Designing an antibody against Arabidopsis SD3-1

This site asks a binder to grip a surface made largely of loops, where backbone groups and polar side chains need hydrogen-bond partners right beside proline, leucine and aromatic rings that suit nonpolar packing. The target is the G-type lectin S-receptor-like serine/threonine-protein kinase SD3-1 of Arabidopsis thaliana, and the binder is an antibody Fv. All structures and outcomes here are computed predictions, untested by experiment.

Target sequence: EIQLGSKLVVGENTLWVSNNGDFALGFFNPPGLLNRFSIGIWFNSNSIPYDQRKVVWVAGAGVVVSDNSSYFELTRNGELVLFDSLLGVPVWNSKTNRFSVSSALLRDDGNLVLLKDREEIVWQSFG

Starting antibody: VH: QVQLQESGPGLVKPSQTLSLTCSFSGFSLSSRGYYVGWIRQPSGKGLEWLAHIYYSGSTSYNPSLKSRLTISKDTSKNQVSLKITSVTAADTAVYFCARVRYDWFRGYYAMDVWGQGTLVTVSS VL: DIQMTQSTSSLSASVGDRVTITCRASQSIGNYLSWYQQKPGKAVKLLIYDASNLETGVPSRFSGSGSGTDYTLTISSLQQEDFATYFCQQYDNYPLTFGQGTKLEIK

Co-folded model of the target and the binder:
């Protein structure tokens, strides 16, 4: 379960992983782009090279950030925010600051969900 | 040991299509993590990047030349080919191929291994 | 397109000299810059990537520095085999672009 204030940063190679390990969420460099990174969810298998793993969701329908200091954060206000540190601006957010989000979860079906009271789904990636 | 070698026609007449082949060993485009690209150098001039191709078939082209360029690969032969259509004297250059490492998380590295180049002259 | 400028096309130097070669980008390139060595009849050789990282197998007398738009390659004590042409290249954005080159010649 992902707590408020949790952050992924380009270049640190950290991932949010589903409980059974079948899905991962993290930054990747889309092939054919230079110095540009997306947040995606993909099937997480050690036997498949990362560039062959199927991406099932990308934040903001493929918006990108530059720089290895850019980040994706579940803010203390309950928003998912993709922030470009070179530009100094957010490039995408989930618009959930009014939804009383308590945490996030990457589910075993690859759906990223935002939860109220750790139970009620108030936003989802597949929705 | 990683090696790349360019081959080409040497001489091409104006308006024809120039075909170049990069043969390589010590790595594969069936192996993750590499691009192979083409760079040229006209006599007494600087280097100009033309195109590159990734294991997956993803390609990028120099937009100033994109309408005339086609890059392709033959993974079973460890070869990458470049075609340039409608050549003129301005296409006379030494043509290099080079390998670029790619990482899913980091992206591109610099061109870490180059071929020795092949001269192509466009002349009537 | 990002223009890479090496303002000096030719340098003369002696063995043992400290040599600095400069490269300027037309916009900030986030340290996505490499340096190459080119000798006639030989494959181009990568020296420095990410502005300051020495490629494996390259002598430690080579170093790179800089940030933003201004970058330098330094050879701390020039050797006979270092007489060559040196190019910078950016890989921050397409198209990939190179400096015009700096030829290092025996004085």
């Amino acid at each position: 379960e992902i707590q408020l204030g949790s952050k992924l940063v380009v270049g640190e190679n950290t991932l949010w992983v589903s409980n059974n390990g079948d899905f991962a969420l993290g930054f990747f460099n889309p092939p054919g782009l230079l110095n540009r990174f997306s947040i995606g969810i993909w099937f997480n298998s050690n036997s498949i090279p990362y560039d062959q793993r199927k991406v099932v969701w990308v934040a903001g329908a493929g918006v990108v950030v530059s720089d290895n200091s850019s980040y994706f954060e579940l803010t203390r206000n309950g928003e998912l925010v993709l922030f470009d540190s070179l530009l100094g601006v957010p490039v995408w957010n989930s618009k959930t600051n009014r939804f009383s989000v308590s945490s996030a979860l990457l589910r075993d079906d690859g759906n990223l969900v935002l939860l109220k009271d750790r139970e009620e789904i108030v936003w989802q990636s597949f929705g | 040991q990683v090696q790349l070698q360019e081959s080409g026609p040497g001489l091409v007449k104006p308006s024809q299509t120039l075909s170049l082949t990069c043969s390589f060993s010590g790595f594969s485009l069936s192996s993750r993590g590499y691009y192979v690209g083409w760079i040229r150098q006209p006599s007494g001039k600087g280097l100009e990047w033309l195109a590159h191709i990734y294991y997956s078939g993803s390609t990028s082209y120099n937009p100033s030349l994109k309408s005339r360029l086609t890059i392709s690969k033959d993974t079973s032969k460890n070869q990458v080919s470049l075609k340039i259509t409608s050549v003129t004297a301005a296409d006379t250059a030494v043509y290099f191929c080079a390998r670029v490492r790619y990482d899913w998380f980091r992206g591109y590295y610099a061109m870490d291994v180059w071929g020795q180049g092949t001269l192509v002259t466009v002349s009537s | 397109d990002i223009q890479m400028t090496q303002s000096t096309s030719s340098l003369s130097a002696s063995v043992g000299d400290r040599v600095t070669i400069t490269c300027r980008a037309s916009q900030s390139i986030g340290n996505y810059l490499s340096w190459y060595q080119q000798k006639p009849g030989k494959a181009v050789k990568l020296l420095i990537y990410d502005a300051s990282n020495l490629e494996t197998g390259v002598p430690s007398r080579f170093s790179g520095s800089g940030s933003g738009t201004d970058y330098t390659l330094t050879i701390s004590s020039l050797q006979q085999e270092d007489f060559a042409t040196y190019f910078c290249q950016q890989y921050d954005n397409y198209p990939l672009t190179f400096g015009q080159g700096t030829k290092l010649e025996i004085k």

HC and LC mark the antibody's heavy and light chains, and residues without either label belong to the target. Numbering runs sequentially along each chain. Initially, HC W104 in CDR-H3 lies against F28, W42, Y50, D51 and V55, while tyrosines from both chains line the target loop from N29 to N35. Each trial modifies the incumbent, the best design so far.

Trial 1. HC S58 in CDR-H2 grazes P31 and G32, while LC G30 in CDR-L1 has no lasting contact. Do HC S58I and LC G30S leave binding intact?

Prediction: Yes, and modelled binding improves greatly, so both replacements carry forward. HC I58 rests against P31, and LC S30 brushes N35 and N68. Covering the proline ring with a nonpolar side chain plausibly helps, though neither replacement is tried alone.

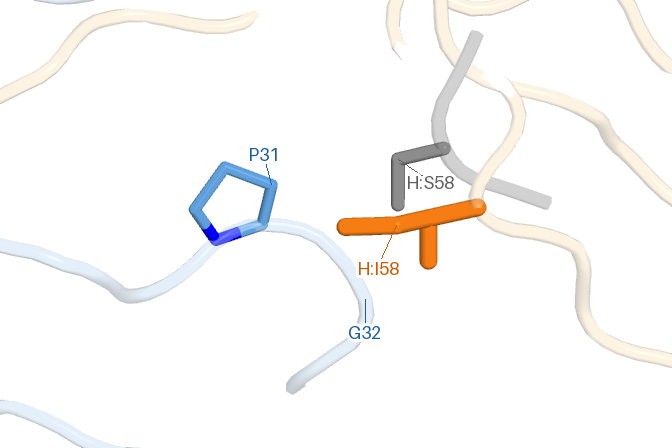
HC S58I beside P31 and G32, with the old side chain gray, the new one orange and target residues blue. Throughout, dashed lines are the polar contacts of just the one model drawn; the discussion ignores those that don't recur across predictions.

Trial 2. HC S31 in CDR-H1 hydrogen-bonds through its backbone to Q52, HC I58 covers P31, and HC Y109 in CDR-H3 has no stable contact. Do HC S31T, I58Y and Y109T make a tighter or looser binder?

Prediction: Much looser in the model. HC T31 loses the Q52 bond, HC Y58 lies against G32 instead of P31, and HC Y55 loses a bond to the D51 backbone. The larger ring may unsettle its neighbours.

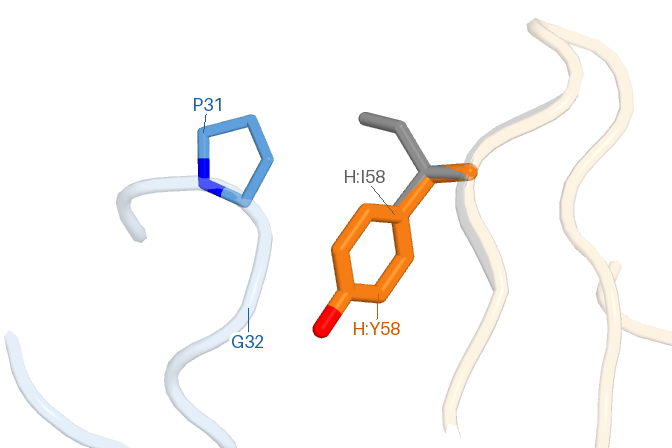
HC I58Y near P31 and G32, with the old binder overlaid on the new pose.

Trial 3. HC Y35 bonds to the G32 backbone, HC Y54 to D51 and HC Y102 to the N29 backbone; the latter two also contact P31. LC N93 skims L34. Keep or cut HC Y35I, Y54N and Y102M with LC N93S?

Prediction: Cut; computed binding worsens sharply. All three tyrosine hydrogen bonds vanish, and new CDR-H1 contacts with D51 and Q52 do not compensate. These tyrosines probably suit the site by combining a broad ring with a polar tip.

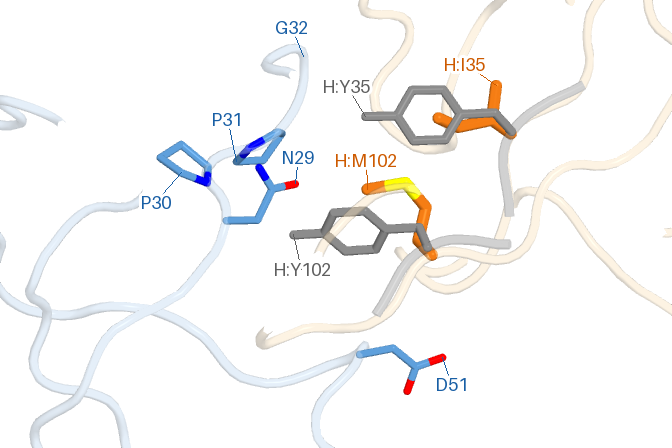
HC Y102M and Y35I with the N29 to G32 stretch and D51.

Trial 4. HC S31 bonds to Q52 and HC I58 meets P31, while HC A110 makes no regular contact. Do HC S31T, I58Y and A110G give a better binder?

Prediction: No, a far poorer one is expected. HC Y58 reaches both P31 and G32, but HC Y35 loses its G32 bond and HC Y54 shifts its packing from P31 to D51. Accommodating the ring may again disturb the surrounding grip.

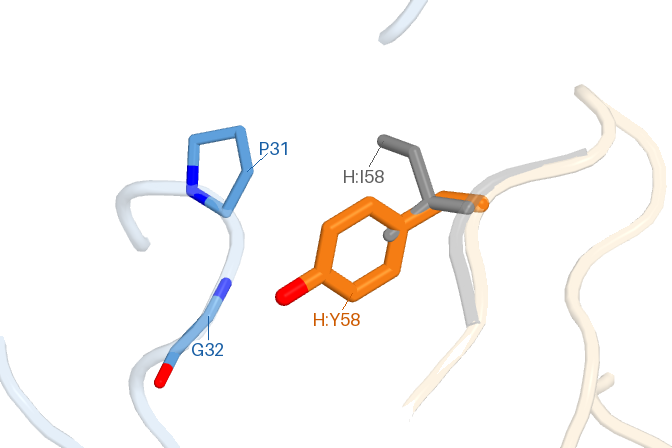
HC I58Y beside P31 and G32, with the old binder superimposed on the new pose.

Trial 5. HC W104 occupies the aromatic patch, HC Y102 holds N29 and P31, and HC S60 and LC N93 graze G32 and L34, respectively. Do HC S60L, Y102I and W104Y with LC N93F compromise binding?

Prediction: Yes, predicted binding suffers severely. The complex cannot be placed reliably, so new contacts cannot be read. Losing two central CDR-H3 side chains is a plausible cause.

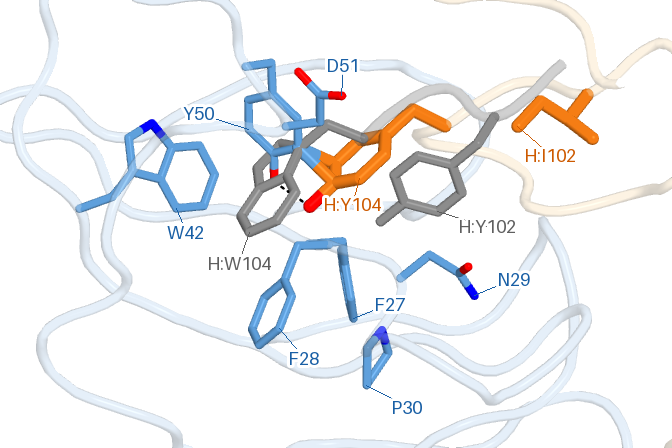
HC W104Y and Y102I with target residues including F28, N29, W42 and Y50.

Trial 6. In CDR-H1, HC S31 bonds to Q52, HC R32 brushes D51 and Q52, and HC G33 skims D51. HC Y109 has no steady partner. With HC S31T, R32S, G33S and Y109T, does the antibody hold on as well?

Prediction: Yes, slightly better in the model, and all four join the incumbent. HC S33 gains a hydrogen bond to D51, perhaps offsetting the lost Q52 bond. That HC S31T and Y109T are tolerated here casts suspicion on HC I58Y in the earlier losses.

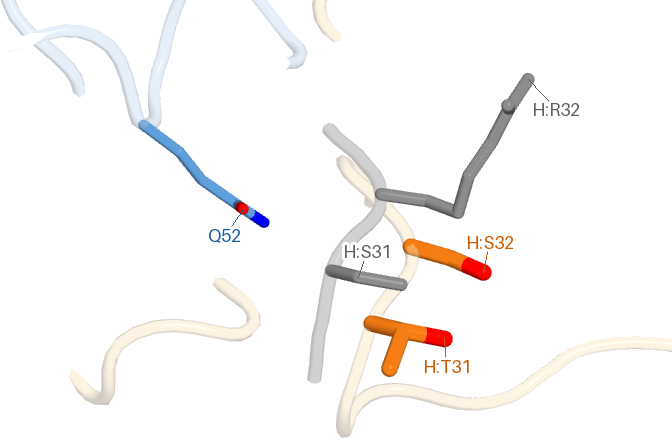
HC R32S and S31T near Q52.

Trial 7. HC S33 now bonds to D51, HC I58 covers P31, and HC S60 in CDR-H2 grazes G32. Do HC S33G, I58Y and S60Y leave binding intact?

Prediction: No, they greatly impair modelled binding. HC Y58 retains P31 and HC Y60 bonds to the G32 backbone, but HC G33 loses D51, HC Y35 loses its G32 bond, and HC Y54 and HC Y102 stop packing against P31. The added rings seem to displace established ones.

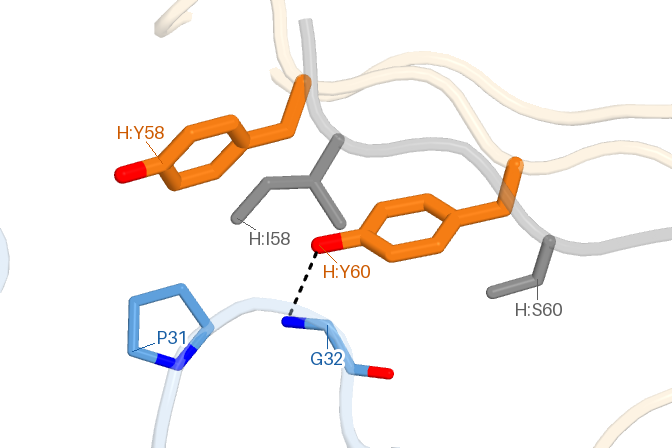
HC I58Y and S60Y beside P31 and G32.

Trial 8. HC H52 in CDR-H2 lacks a stable contact, while HC S33 bonds to D51 and HC S60 skims G32. Is the variant with HC S33G, H52Y and S60Y tighter or looser?

Prediction: Looser, as computed. HC Y52 brushes L34, and HC Y60 lies against G32 and bonds to the P31 backbone. However, HC I58 comes off P31 and HC G33 makes no D51 bond. Crowding around the proline may be responsible.

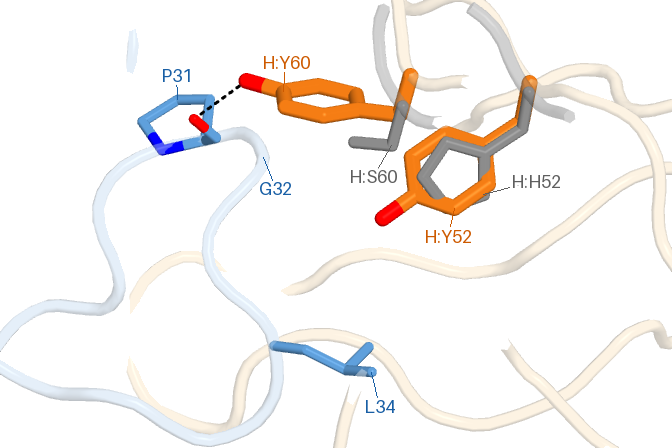
HC S60Y and H52Y with P31, G32 and L34.

Trial 9. HC S32 has no lasting contact, HC S33 bonds to D51, and HC R106 in CDR-H3 lightly touches F37. What is the call on HC S32T, S33G and R106Q: keep, cut or indifferent?

Prediction: Indifferent; predicted binding is about level, and the incumbent stays. HC T32 takes over bonding to D51 and meets P49, while HC Q106 bonds to N13 and the G11 backbone. Such polar contacts may only repay the cost of displacing water.

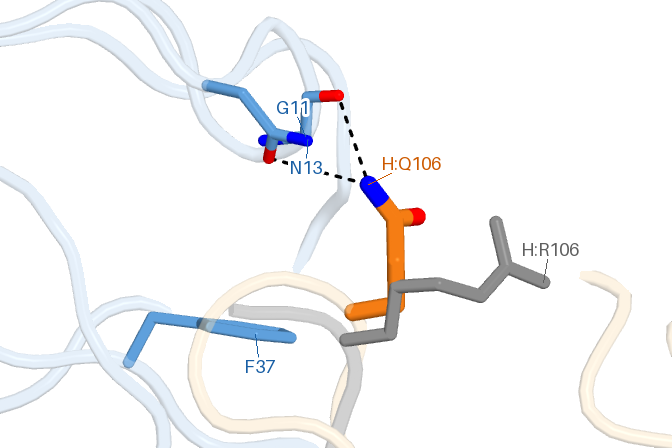
HC R106Q with G11, N13 and F37.

Trial 10. LC Y94 in CDR-L3 lies against G32 and L34 and bonds to the G32 backbone. HC S33 holds D51, and HC R106 grazes F37. Do HC S33G and R106Q with LC Y94W make a better binder?

Prediction: No, a slightly poorer one is expected. LC W94 keeps the hydrogen bond and L34 but loses packing against G32, and both HC replacements make only glancing contacts. Tyrosine may fit this loop more closely.

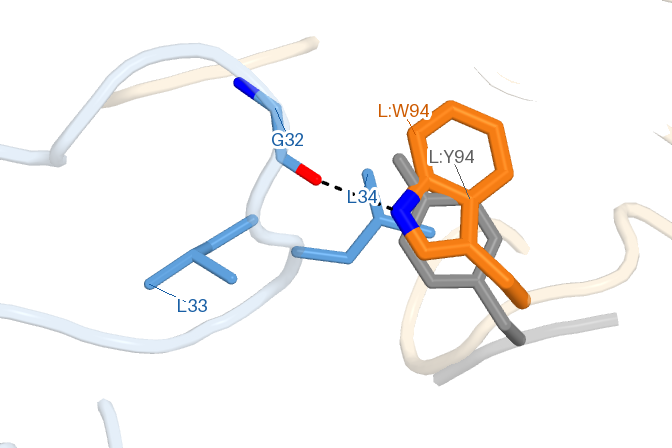
LC Y94W beside G32, L33 and L34.

Trial 11. HC L29 in CDR-H1 and HC V100 in CDR-H3 make no regular target contact, and HC S60 skims G32. Do HC L29F, S60N and V100I compromise binding?

Prediction: No, modelled binding is essentially unchanged, and the incumbent stays. HC N60 settles against G32 and bonds to its backbone without evident benefit; the other two remain out of steady contact.

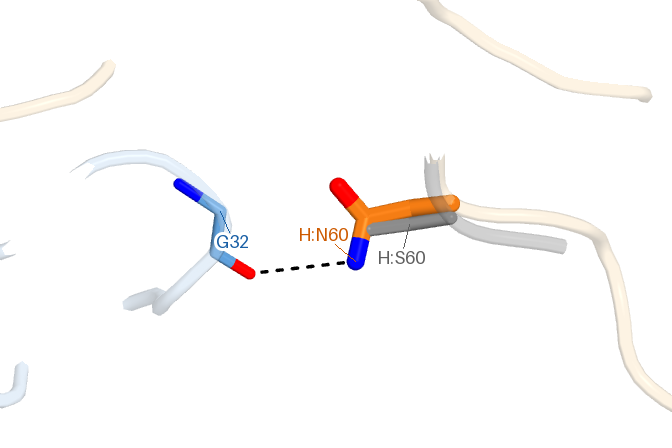
HC S60N beside G32.

Trial 12. HC S33 bonds to D51, while HC L29 and HC V100 lack target partners. With HC L29F, S33G and V100I, does the antibody hold on as well?

Prediction: Yes, slightly better as computed, and this becomes the incumbent. HC G33 only brushes D51, and neither larger side chain engages the target. The contacts do not explain the gain, though internal loop packing could contribute.

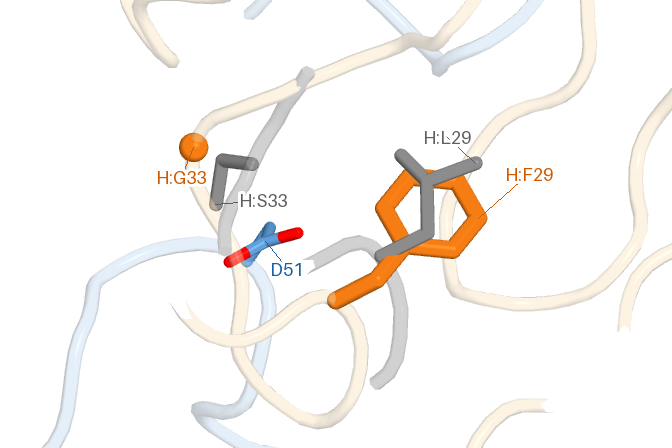
HC S33G and L29F with D51.

Trial 13. LC D92 in CDR-L3 bonds to N35, while HC I100 and HC T109 have no stable contact. Do HC I100V and T109E with LC D92N leave binding intact?

Prediction: Yes, predicted binding hardly moves, and none is adopted. LC N92 keeps the N35 bond and adds packing there, suggesting that this contact needs no negative charge.

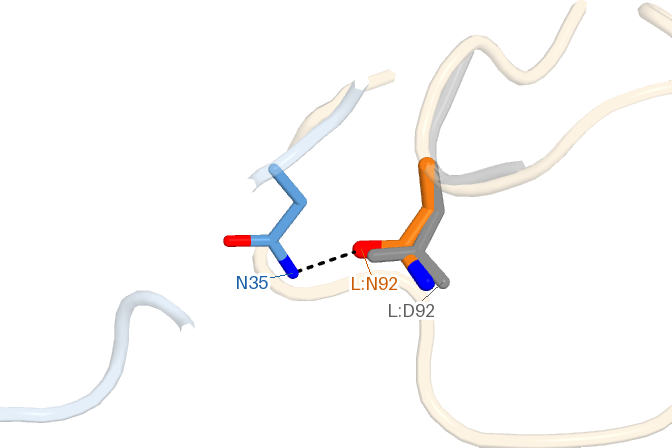
LC D92N beside N35.

Trial 14. HC S60 grazes G32, and LC D92 bonds to N35. Do HC S60N and LC D92N give a tighter or looser binder?

Prediction: Neither; expected affinity roughly matches the incumbent, which stays. HC N60 bonds to the G32 backbone and LC N92 to N35, each also packing against its partner. Both positions appear to tolerate an amide without gaining from it.

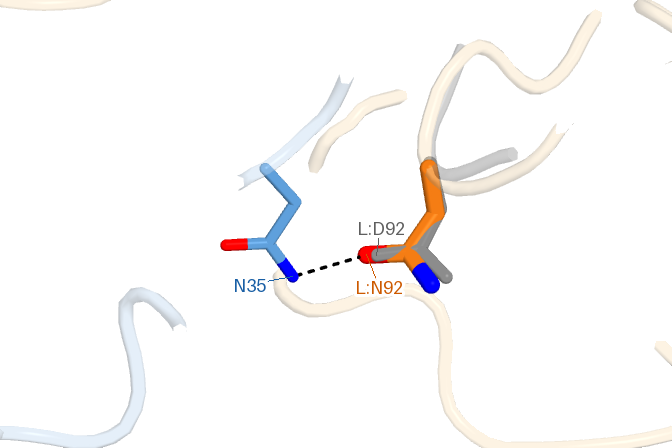
LC D92N with N35.

Trial 15. HC G33 lightly touches D51. Is HC G33D a replacement to keep, to cut or to regard as indifferent?

Prediction: Indifferent; computed binding is about flat, so glycine stays. HC D33 brings a like charge near D51, HC Y54 loses its D51 bond, and LC Y94 loses packing against G32. New contacts from LC S30 to the D67 backbone and from LC D92 to N35 may compensate.

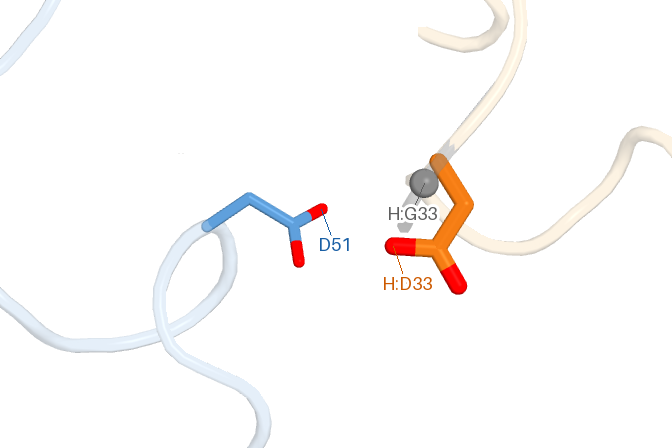
HC G33D near D51.

The best design is that of trial 12, predicted to bind far better than the start. It carries HC L29F, S31T, R32S, S58I, V100I and Y109T with LC G30S, and HC position 33 is back to glycine.

Final antibody: VH: QVQLQESGPGLVKPSQTLSLTCSFSGFSFSTSGYYVGWIRQPSGKGLEWLAHIYYSGITSYNPSLKSRLTISKDTSKNQVSLKITSVTAADTAVYFCARIRYDWFRGYTAMDVWGQGTLVTVSS VL: DIQMTQSTSSLSASVGDRVTITCRASQSISNYLSWYQQKPGKAVKLLIYDASNLETGVPSRFSGSGSGTDYTLTISSLQQEDFATYFCQQYDNYPLTFGQGTKLEIK

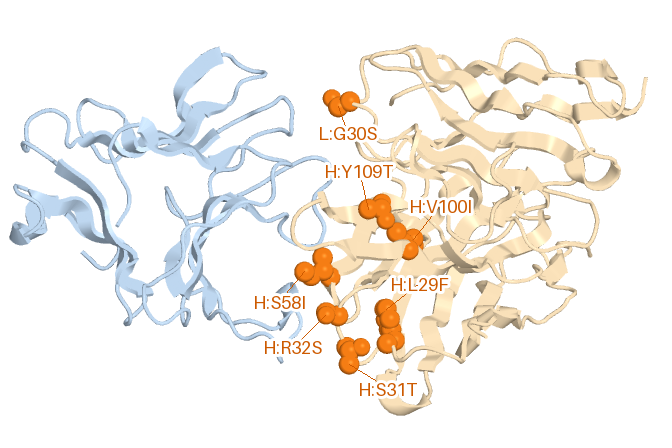
The final complex, with the target pale blue, the binder pale orange and side chains that differ from the start as orange spheres.

The predictions favor an aromatic core in CDR-H3. In the confidently modelled final interface, HC W104 and HC F105 share W42 and Y50, and HC W104 pairs backbone to backbone with N29. The N29 to L34 loop appears to want tyrosines, with HC Y35, HC Y102 and LC Y94 bonding to its backbone, HC Y54 covering P31 and HC Y108 covering L34. A compact nonpolar side chain at HC 58, part of the largest gain, adds to the packing around P31.

Polar side chains suit the rim: HC S32 bonds to D51, LC S30 to N68, LC D92 to N35 and LC Y32 to D67, which also forms a salt bridge with HC R106. Extra hydrogen bonds do not reliably improve predicted binding. The changes to avoid, all judged from combined replacements, are tyrosine at HC 58, bulky rings at HC 52 or HC 60, and loss of the central tryptophan or the tyrosines that hold the loop.